# Nanobody design against a PqqD family protein

The target is a PqqD family protein from Mycoplasmatota, possibly a single domain of it.

Target sequence: MKIKSDYVIKSIGEDIVVVPVKDEAVRFNGIISLNKTGQFLFKTLQNYDLEEGDLLKIVLDTYDVDEARAKKDIHTFIKKCQKHGLFN

Starting nanobody, numbered sequentially rather than by an antibody scheme: QVQLVESGGGLVRTGGSLRLSCAASGSISSHAIRKWYRQAPGLQREWIATILPGGRTEYASSVEGRFTGSRENEETVYLYLNNLEPEDTAVYYCEVIIIRIMRSYWGQGTQVTVSS

Backbone model:
Amino acid sequence: MKIKSDYVIKSIGEDIVVVPVKDEAVRFNGIISLNKTGQFLFKTLQNYDLEEGDLLKIVLDTYDVDEARAKKDIHTFIKKCQKHGLFN
Amino acid sequence: QVQLVESGGGLVRTGGSLRLSCAASGSISSHAIRKWYRQAPGLQREWIATILPGGRTEYASSVEGRFTGSRENEETVYLYLNNLEPEDTAVYYCEVIIIRIMRSYWGQGTQVTVSS
Repeated sequence: MKIKSDYVIKSIGEDIVVVPVKDEAVRFNGIISLNKTGQFLFKTLQNYDLEEGDLLKIVLDTYDVDEARAKKDIHTFIKKCQKHGLFN
Repeated sequence: QVQLVESGGGLVRTGGSLRLSCAASGSISSHAIRKWYRQAPGLQREWIATILPGGRTEYASSVEGRFTGSRENEETVYLYLNNLEPEDTAVYYCEVIIIRIMRSYWGQGTQVTVSS
């Protein structure tokens, strides 16, 4: 999985949102807000082609969370990206 | 700061085998992305192997079936070079990508020379 380069993250006030660039902006009319973990996963998947198992290892290395919570958060994030067509 | 040291290079005959190692020191993630590259004289650096955090490995077509990457522990990865050919003569480099800080580091390289 890798996130398209056609999207960037922006700070709007206290919120972190995903916004499209150029041609993708014509088709994209929703706002995707990200928490801190979502921002990290977005940046990670924009730079590296990784699978859920890879992301789990990275999240457990980066945050003090249990494995069950990390799996759930990663799965939720991936579903959100799939729903909005963010993956290549 | 992260420091990488490749080792295990040397002179070997065609058909021979070598084990390269890449040892990292400093603050490194236990599940960093580890990559192997090589550079023959006068050529561009060529990606040859990736060892992913989840345990998956990926290879360039030029070495697939002959080279095997593995993770020994948090600091050390290996590259097993089998059925070596003169065309495999190069300096072999490792890269570590620490995703937590979005940084990569490189080793100094180890020379592999394959004689006919």

All structures and outcomes here are computed predictions, not laboratory measurements.

## Round 1: S30T, I99H

Following S30T and I99H, the binder is predicted to bind less tightly than the starting design. In that design, S30 in CDR1 hydrogen-bonds to target D61, and I99 in CDR3 rests against target F40, T44, Y48 and I58. The variant cannot be placed reliably. A polar histidine may suit this largely hydrophobic patch poorly, and neither edit is kept.

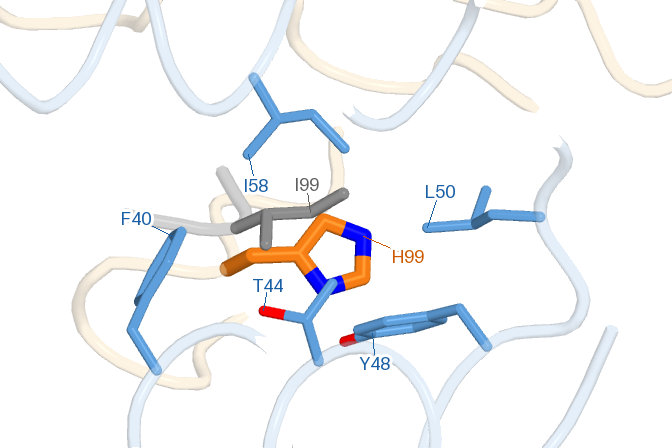
I99H, overlaid on the earlier pose near target F40, Y48 and I58, with the old side chain gray, the new one orange and the target blue. Only one of the repeated predictions is pictured each time, with dashes for its possible hydrogen bonds; only those that persist from model to model count as bonds in the text.

## Round 2: H31Y, I97L, I99V

Should H31Y, I97L and I99V be made, recognition of the target is expected to deteriorate. H31 lies against target K57 and D61, bonding to D61 through its backbone, while CDR3's I97 touches target Y48. The edits enlarge 31, reshape 97 and shorten 99, but with no dependable pose their effects cannot be separated.

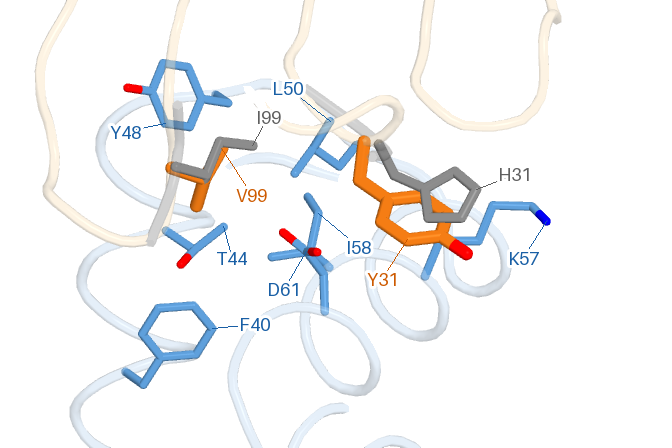
I99V and H31Y with target F40, Y48, K57 and D61.

## Round 3: I33E, L52N, I99M

The I33E, L52N, I99M variant, modelled with the target, is seemingly a much weaker binder. I33 in CDR1 originally contacts target Y48, and L52 in CDR2 grazes target L50 and D54. The new pose is uncertain. Glutamate at 33 may be costly, since it brings negative charge toward an already acidic target loop.

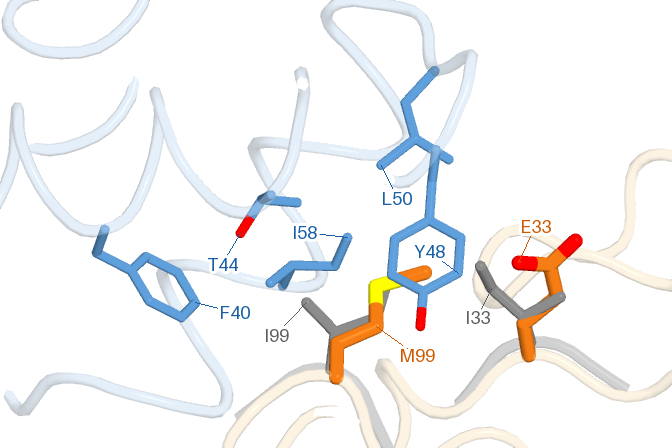
I99M and I33E, overlaid on the earlier pose near target F40, Y48 and L50.

## Round 4: H31S, I97L, I99P

The binder bearing H31S, I97L and I99P is predicted to engage the target more tightly than the starting design. S31 still meets target K57 and D61, adds I58 and hydrogen-bonds to D61 with its side chain. L97 maintains the contact with target Y48. P99 retains target Y48 and I58 but gives up F40 and T44.

Elsewhere, binder M102 reaches target F40, binder P53 meets target K57, and binder R100 forms a salt bridge with target D61. A small serine and a loop-stiffening proline may let the binder settle more closely. All three edits carry forward in the best design so far.

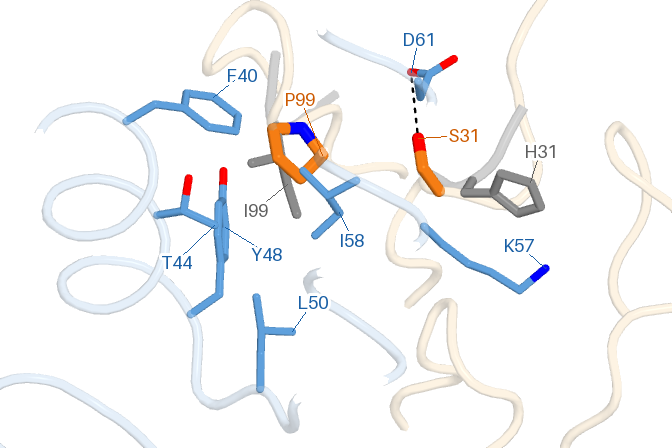
I99P and H31S with target F40, Y48, K57, I58 and D61.

## Round 5: L52Y, P99W, M102F

For the L52Y, P99W, M102F variant, predicted binding deteriorates sharply. Aromatic rings replace L52 at the fringe of target D49, L50 and D54, P99 against target Y48 and I58, and M102 against target F40, K43 and T44. No trustworthy pose emerges. Tryptophan may overfill the space proline occupies, though any of the edits could contribute.

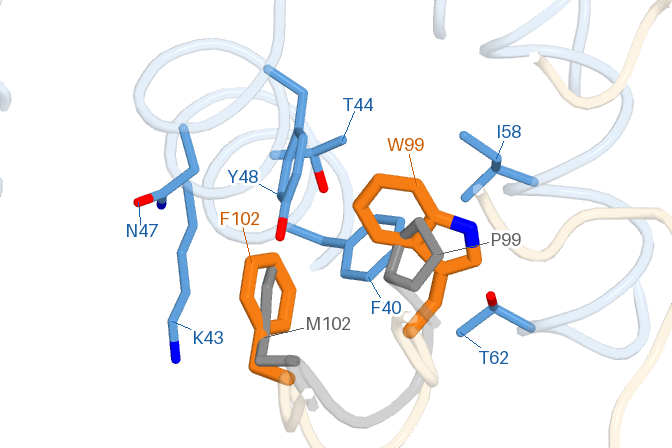
P99W and M102F with target F40, K43, T44, Y48 and I58.

## Round 6: S30A, S31Y, G54R

Following S30A, S31Y and G54R, the binder is expected to bind far less tightly than the best design so far. S30 only brushes target K57, but S31 bonds to target D61, and the backbone of CDR2's G54 bonds to target D54. The model cannot position the variant with confidence. Long side chains replacing two tiny ones may crowd the target helix.

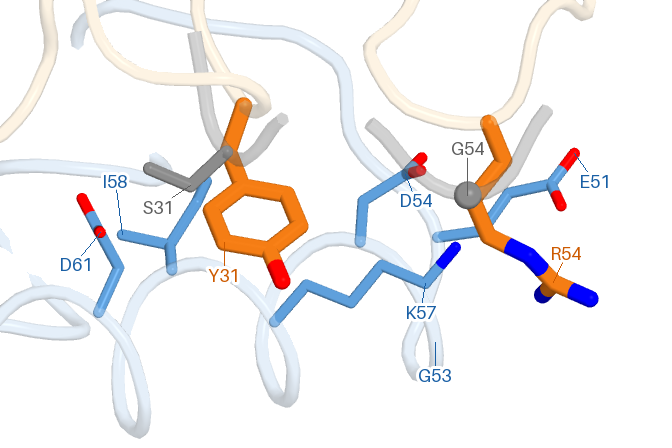
S31Y and G54R with target G53, D54, K57 and D61.

## Round 7: S31Y, P53D, L97F

Should S31Y, P53D and L97F be made, predicted recognition deteriorates. Y31 gains a hydrogen bond to target D54 but now bonds to D61 through its backbone. Binder D53 loses proline's contacts with target D54, K57 and I58, perhaps repelled by the acidic D54. F97 still touches target Y48, and binder K35 joins it as P99 withdraws. The hydrogen bonds from binder S29 and G54 disappear, so tyrosine's new bond comes amid wider losses.

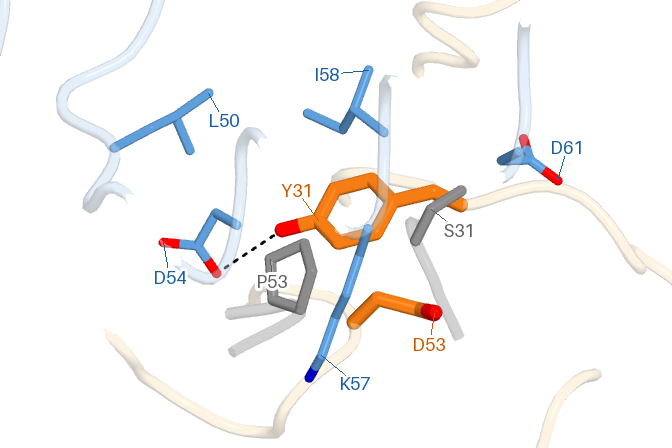
S31Y and P53D with target D54, K57, I58 and D61.

## Round 8: S31Q, I33W, R100T

Modelled in complex, the S31Q, I33W, R100T variant appears to be a far weaker binder. It has no reliable pose. Threonine cannot reproduce R100's salt bridge to target D61, while glutamine and tryptophan add bulk where S31 meets the target helix and I33 meets target Y48. Lost charge pairing and crowding are both plausible causes.

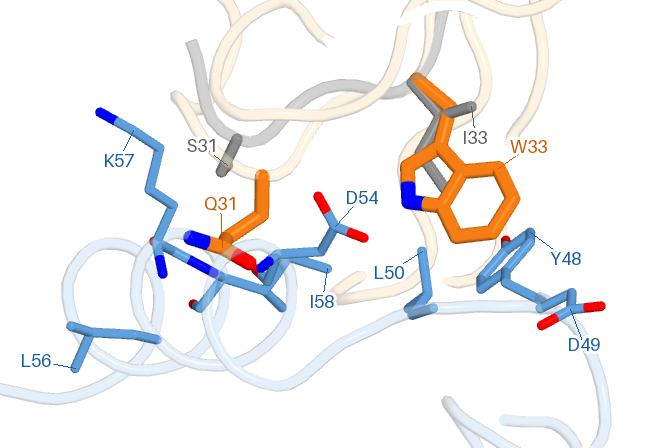
I33W and S31Q, overlaid on the earlier pose near target Y48, L50, K57 and I58.

## Round 9: A32N, L52S, L97I

The binder bearing A32N, L52S and L97I is computed to engage the target about as tightly as the best design so far. Position 32 makes no stable contact either way, and I97 touches target Y48 as leucine does. S52 turns a glancing contact into a hydrogen bond with target D54. Binder I33 gains target L50, and binder R56 bonds to the backbone of target D49.

However, binder E58 approaches the like-charged target D49, and P99 loses target Y48. These shifts may cancel, and the edits are not kept.

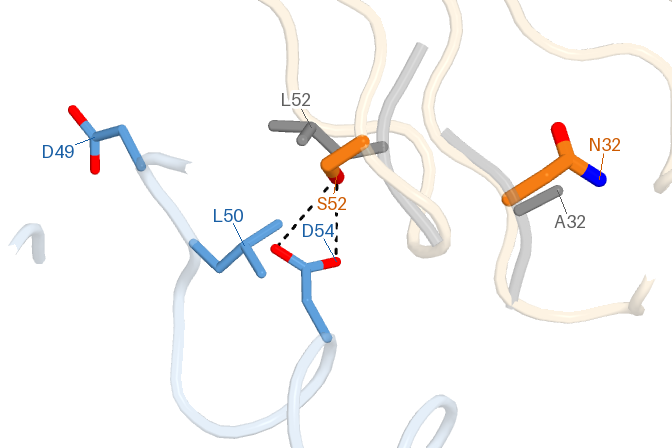
L52S and A32N with target D49, L50 and D54.

## Round 10: S31I, L52F

For the S31I, L52F variant, modelled binding probably deteriorates. I31 touches the same target residues as serine but, lacking a hydroxyl, bonds to D61 only through its backbone. F52 leans on target L50 and D54. Binder S29 and R100 lose their polar links to target D61, and P53 loses target I58. Added hydrophobic bulk seems a poor trade for the network around D61.

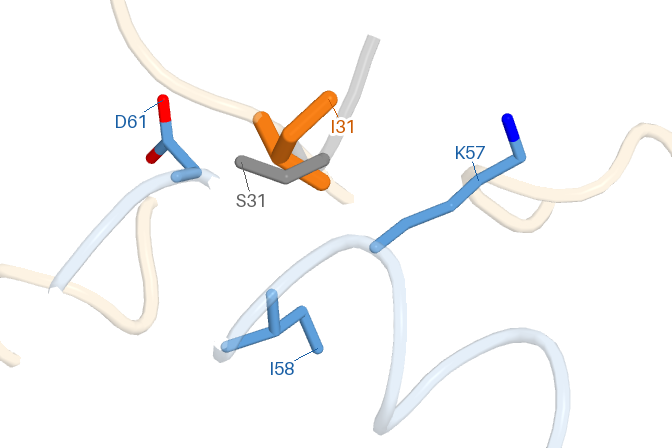
S31I with target K57, I58 and D61.

## Round 11: R56S, P99L, M102W

Following R56S, P99L and M102W, predicted binding is weaker. Serine at 56 in CDR2 abandons arginine's salt bridges to target E51 and D54. L99 swaps target Y48 for F40, while W102 leaves F40 and extends to N47 and Y48. Binder K35 and L52 also reach target Y48, but S31 and P53 slip off target K57, and P53 off target D54. The gains around Y48 apparently do not repay these losses.

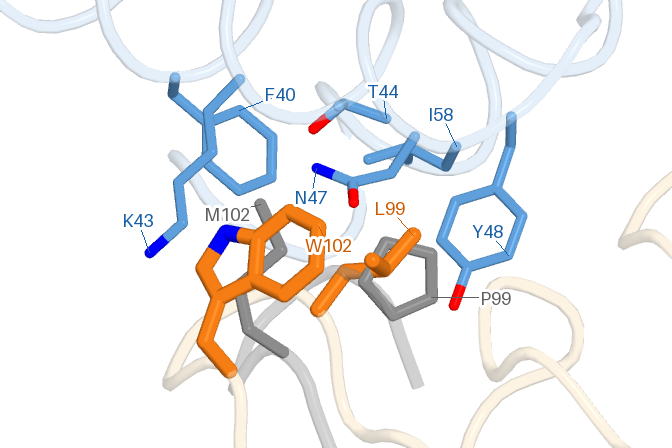
M102W and P99L with target F40, K43, T44, N47, Y48 and I58.

## Round 12: L97F, R100L

Should L97F and R100L be made, recognition is expected to deteriorate greatly. The edits put a larger ring beside target Y48 and remove the arginine that pairs with target D61 and touches T62. No convincing pose results. F97 is compatible with a pose in round 7, which casts suspicion on losing R100, as in round 8, without isolating it.

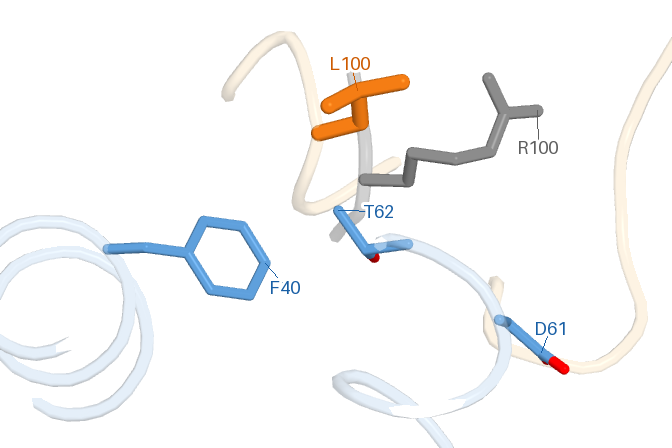
R100L with target F40, D61 and T62.

## Round 13: G54V, M102F

The G54V, M102F variant, modelled with the target, is seemingly a stronger binder. V54 preserves the backbone bond to target D54 and adds packing against G53 and D54; glycine's lack of a side chain plausibly leaves room for valine. F102 keeps methionine's contacts with target F40, K43 and T44 and extends to N47 and Y48, a surface suited to a flat ring.

Binder S30 gains a hydrogen bond to target K57 and I33 reaches target L50, although P53 loses target I58. Both edits enter the best design so far. M102F also appears in round 5, so its companions may explain that drop.

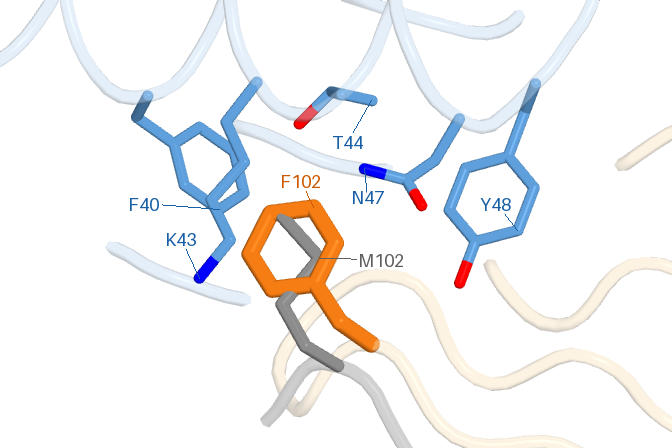
M102F with target F40, K43, T44, N47 and Y48.

## Round 14: I98V, P99N

The binder bearing I98V and P99N is predicted to engage the target far less tightly than the best design so far. I98 in CDR3 only skims target Y48, whereas P99 sits against Y48 and I58. The variant's placement is unresolved. Asparagine may both loosen the loop and put a polar amide on a hydrophobic surface.

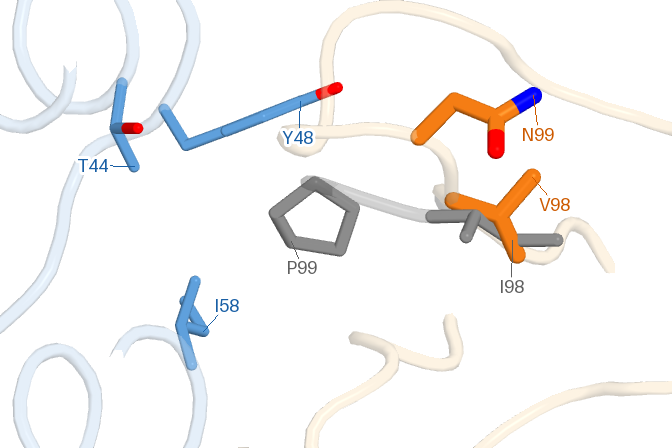
P99N and I98V, overlaid on the earlier pose near target T44, Y48 and I58.

## Round 15: L52S, S104G

For the L52S, S104G variant, predicted binding improves. Where leucine merely rests on target D54, S52 hydrogen-bonds to it, a natural pairing of hydroxyl and carboxylate. Position 104 in CDR3 has no lasting target contact before or after. Binder V54 gains target K57, and R100 adds packing against target D61.

The same serine bond forms in round 9 without a net gain, so G104 or the surrounding residues may matter too. Both edits are kept in the best design so far.

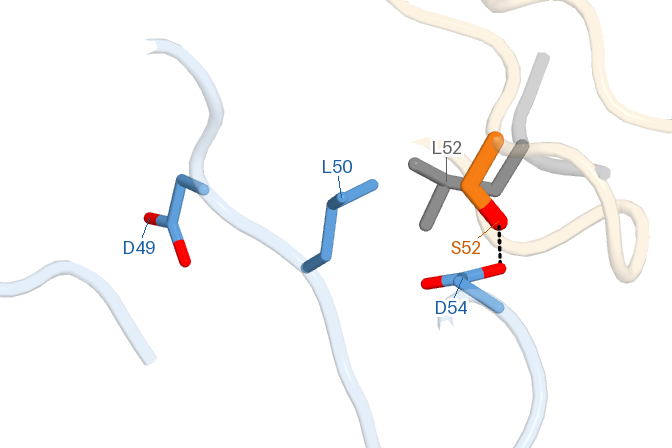
L52S with target D49, L50 and D54.

## Round 16: P53Y, R103Y

Following P53Y and R103Y, the binder is expected to bind much less tightly. P53 nestles against target D54 and K57, while R103 in CDR3 is peripheral to target Y48. The variant yields no credible pose. Tyrosine at 53 may be too large and may alter CDR2's shape, though the edit at 103 could also contribute.

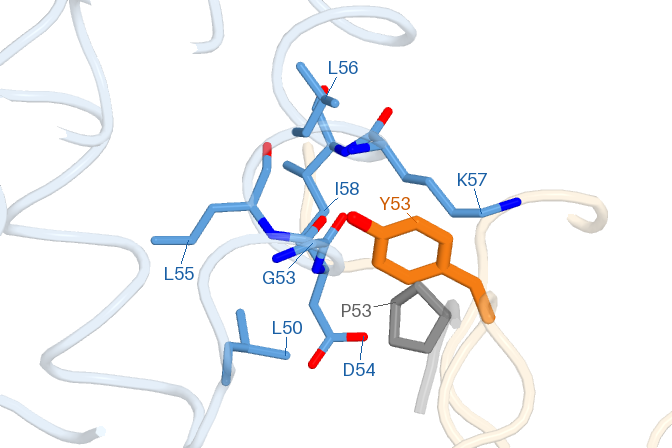
P53Y, overlaid on the earlier pose near target G53, D54, K57 and I58.

## Round 17: R56K, F102Y

Should R56K and F102Y be made, predicted recognition deteriorates sharply. K56 still touches target E51, but its salt bridge goes to D49 instead of D54. Y102 keeps target F40 and K43 and loses T44 and Y48, perhaps because its hydroxyl shifts the ring. Binder S30 also loses its bond to target K57. Both edits look conservative, yet preserving charge and aromaticity does not preserve the contacts.

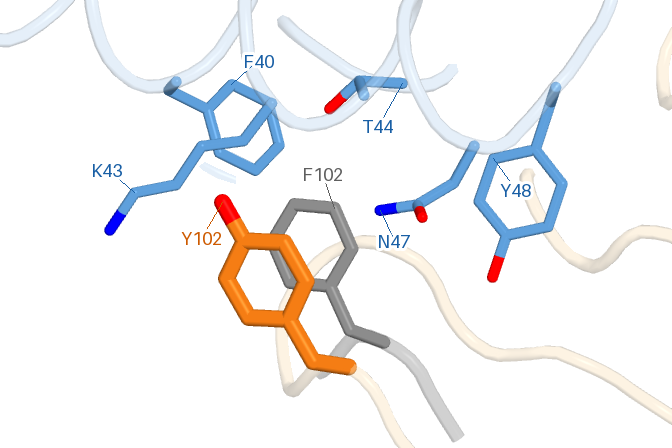
F102Y with target F40, K43, T44, N47 and Y48.

## What the target wants from a binder

The overall best design comes from round 15 and carries H31S, L52S, G54V, I97L, I99P, M102F and S104G. It is predicted to bind far better than the starting design, with moderate confidence in the modelled interface.

Final sequence: QVQLVESGGGLVRTGGSLRLSCAASGSISSSAIRKWYRQAPGLQREWIATISPVGRTEYASSVEGRFTGSRENEETVYLYLNNLEPEDTAVYYCEVLIPRIFRGYWGQGTQVTVSS

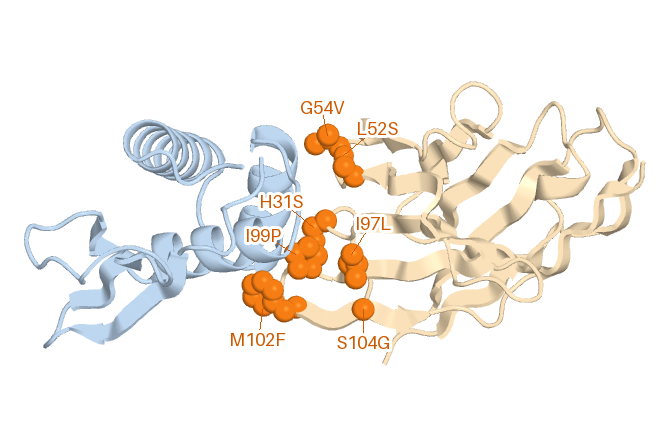
The final complex, with the target pale blue, the binder pale orange and side chains that differ from the start as orange spheres.

Along the target helix carrying D54, K57 and D61, the predictions favor compact side chains and hydrogen bonds. Binder S29 and S31 bond to target D61, S30 to target K57, and S52 to target D54, while P53 and V54 supply close packing. Arginines at binder 56 and 100 pair with target D54 and D61.

Around target Y48, the predictions favor nonpolar residues of particular shapes: isoleucine at binder 33, leucine or isoleucine at 97, proline at 99 and phenylalanine at 102, which also covers target F40, K43 and T44.

Because edits always come in groups, preferences at single positions remain inferences. The predictions argue against larger residues than serine at 31, aromatic rings at 52, acidic residues at 33 or 53, replacing proline at 53 or 99, swapping F102 for tyrosine, and giving up either arginine, even for lysine at 56.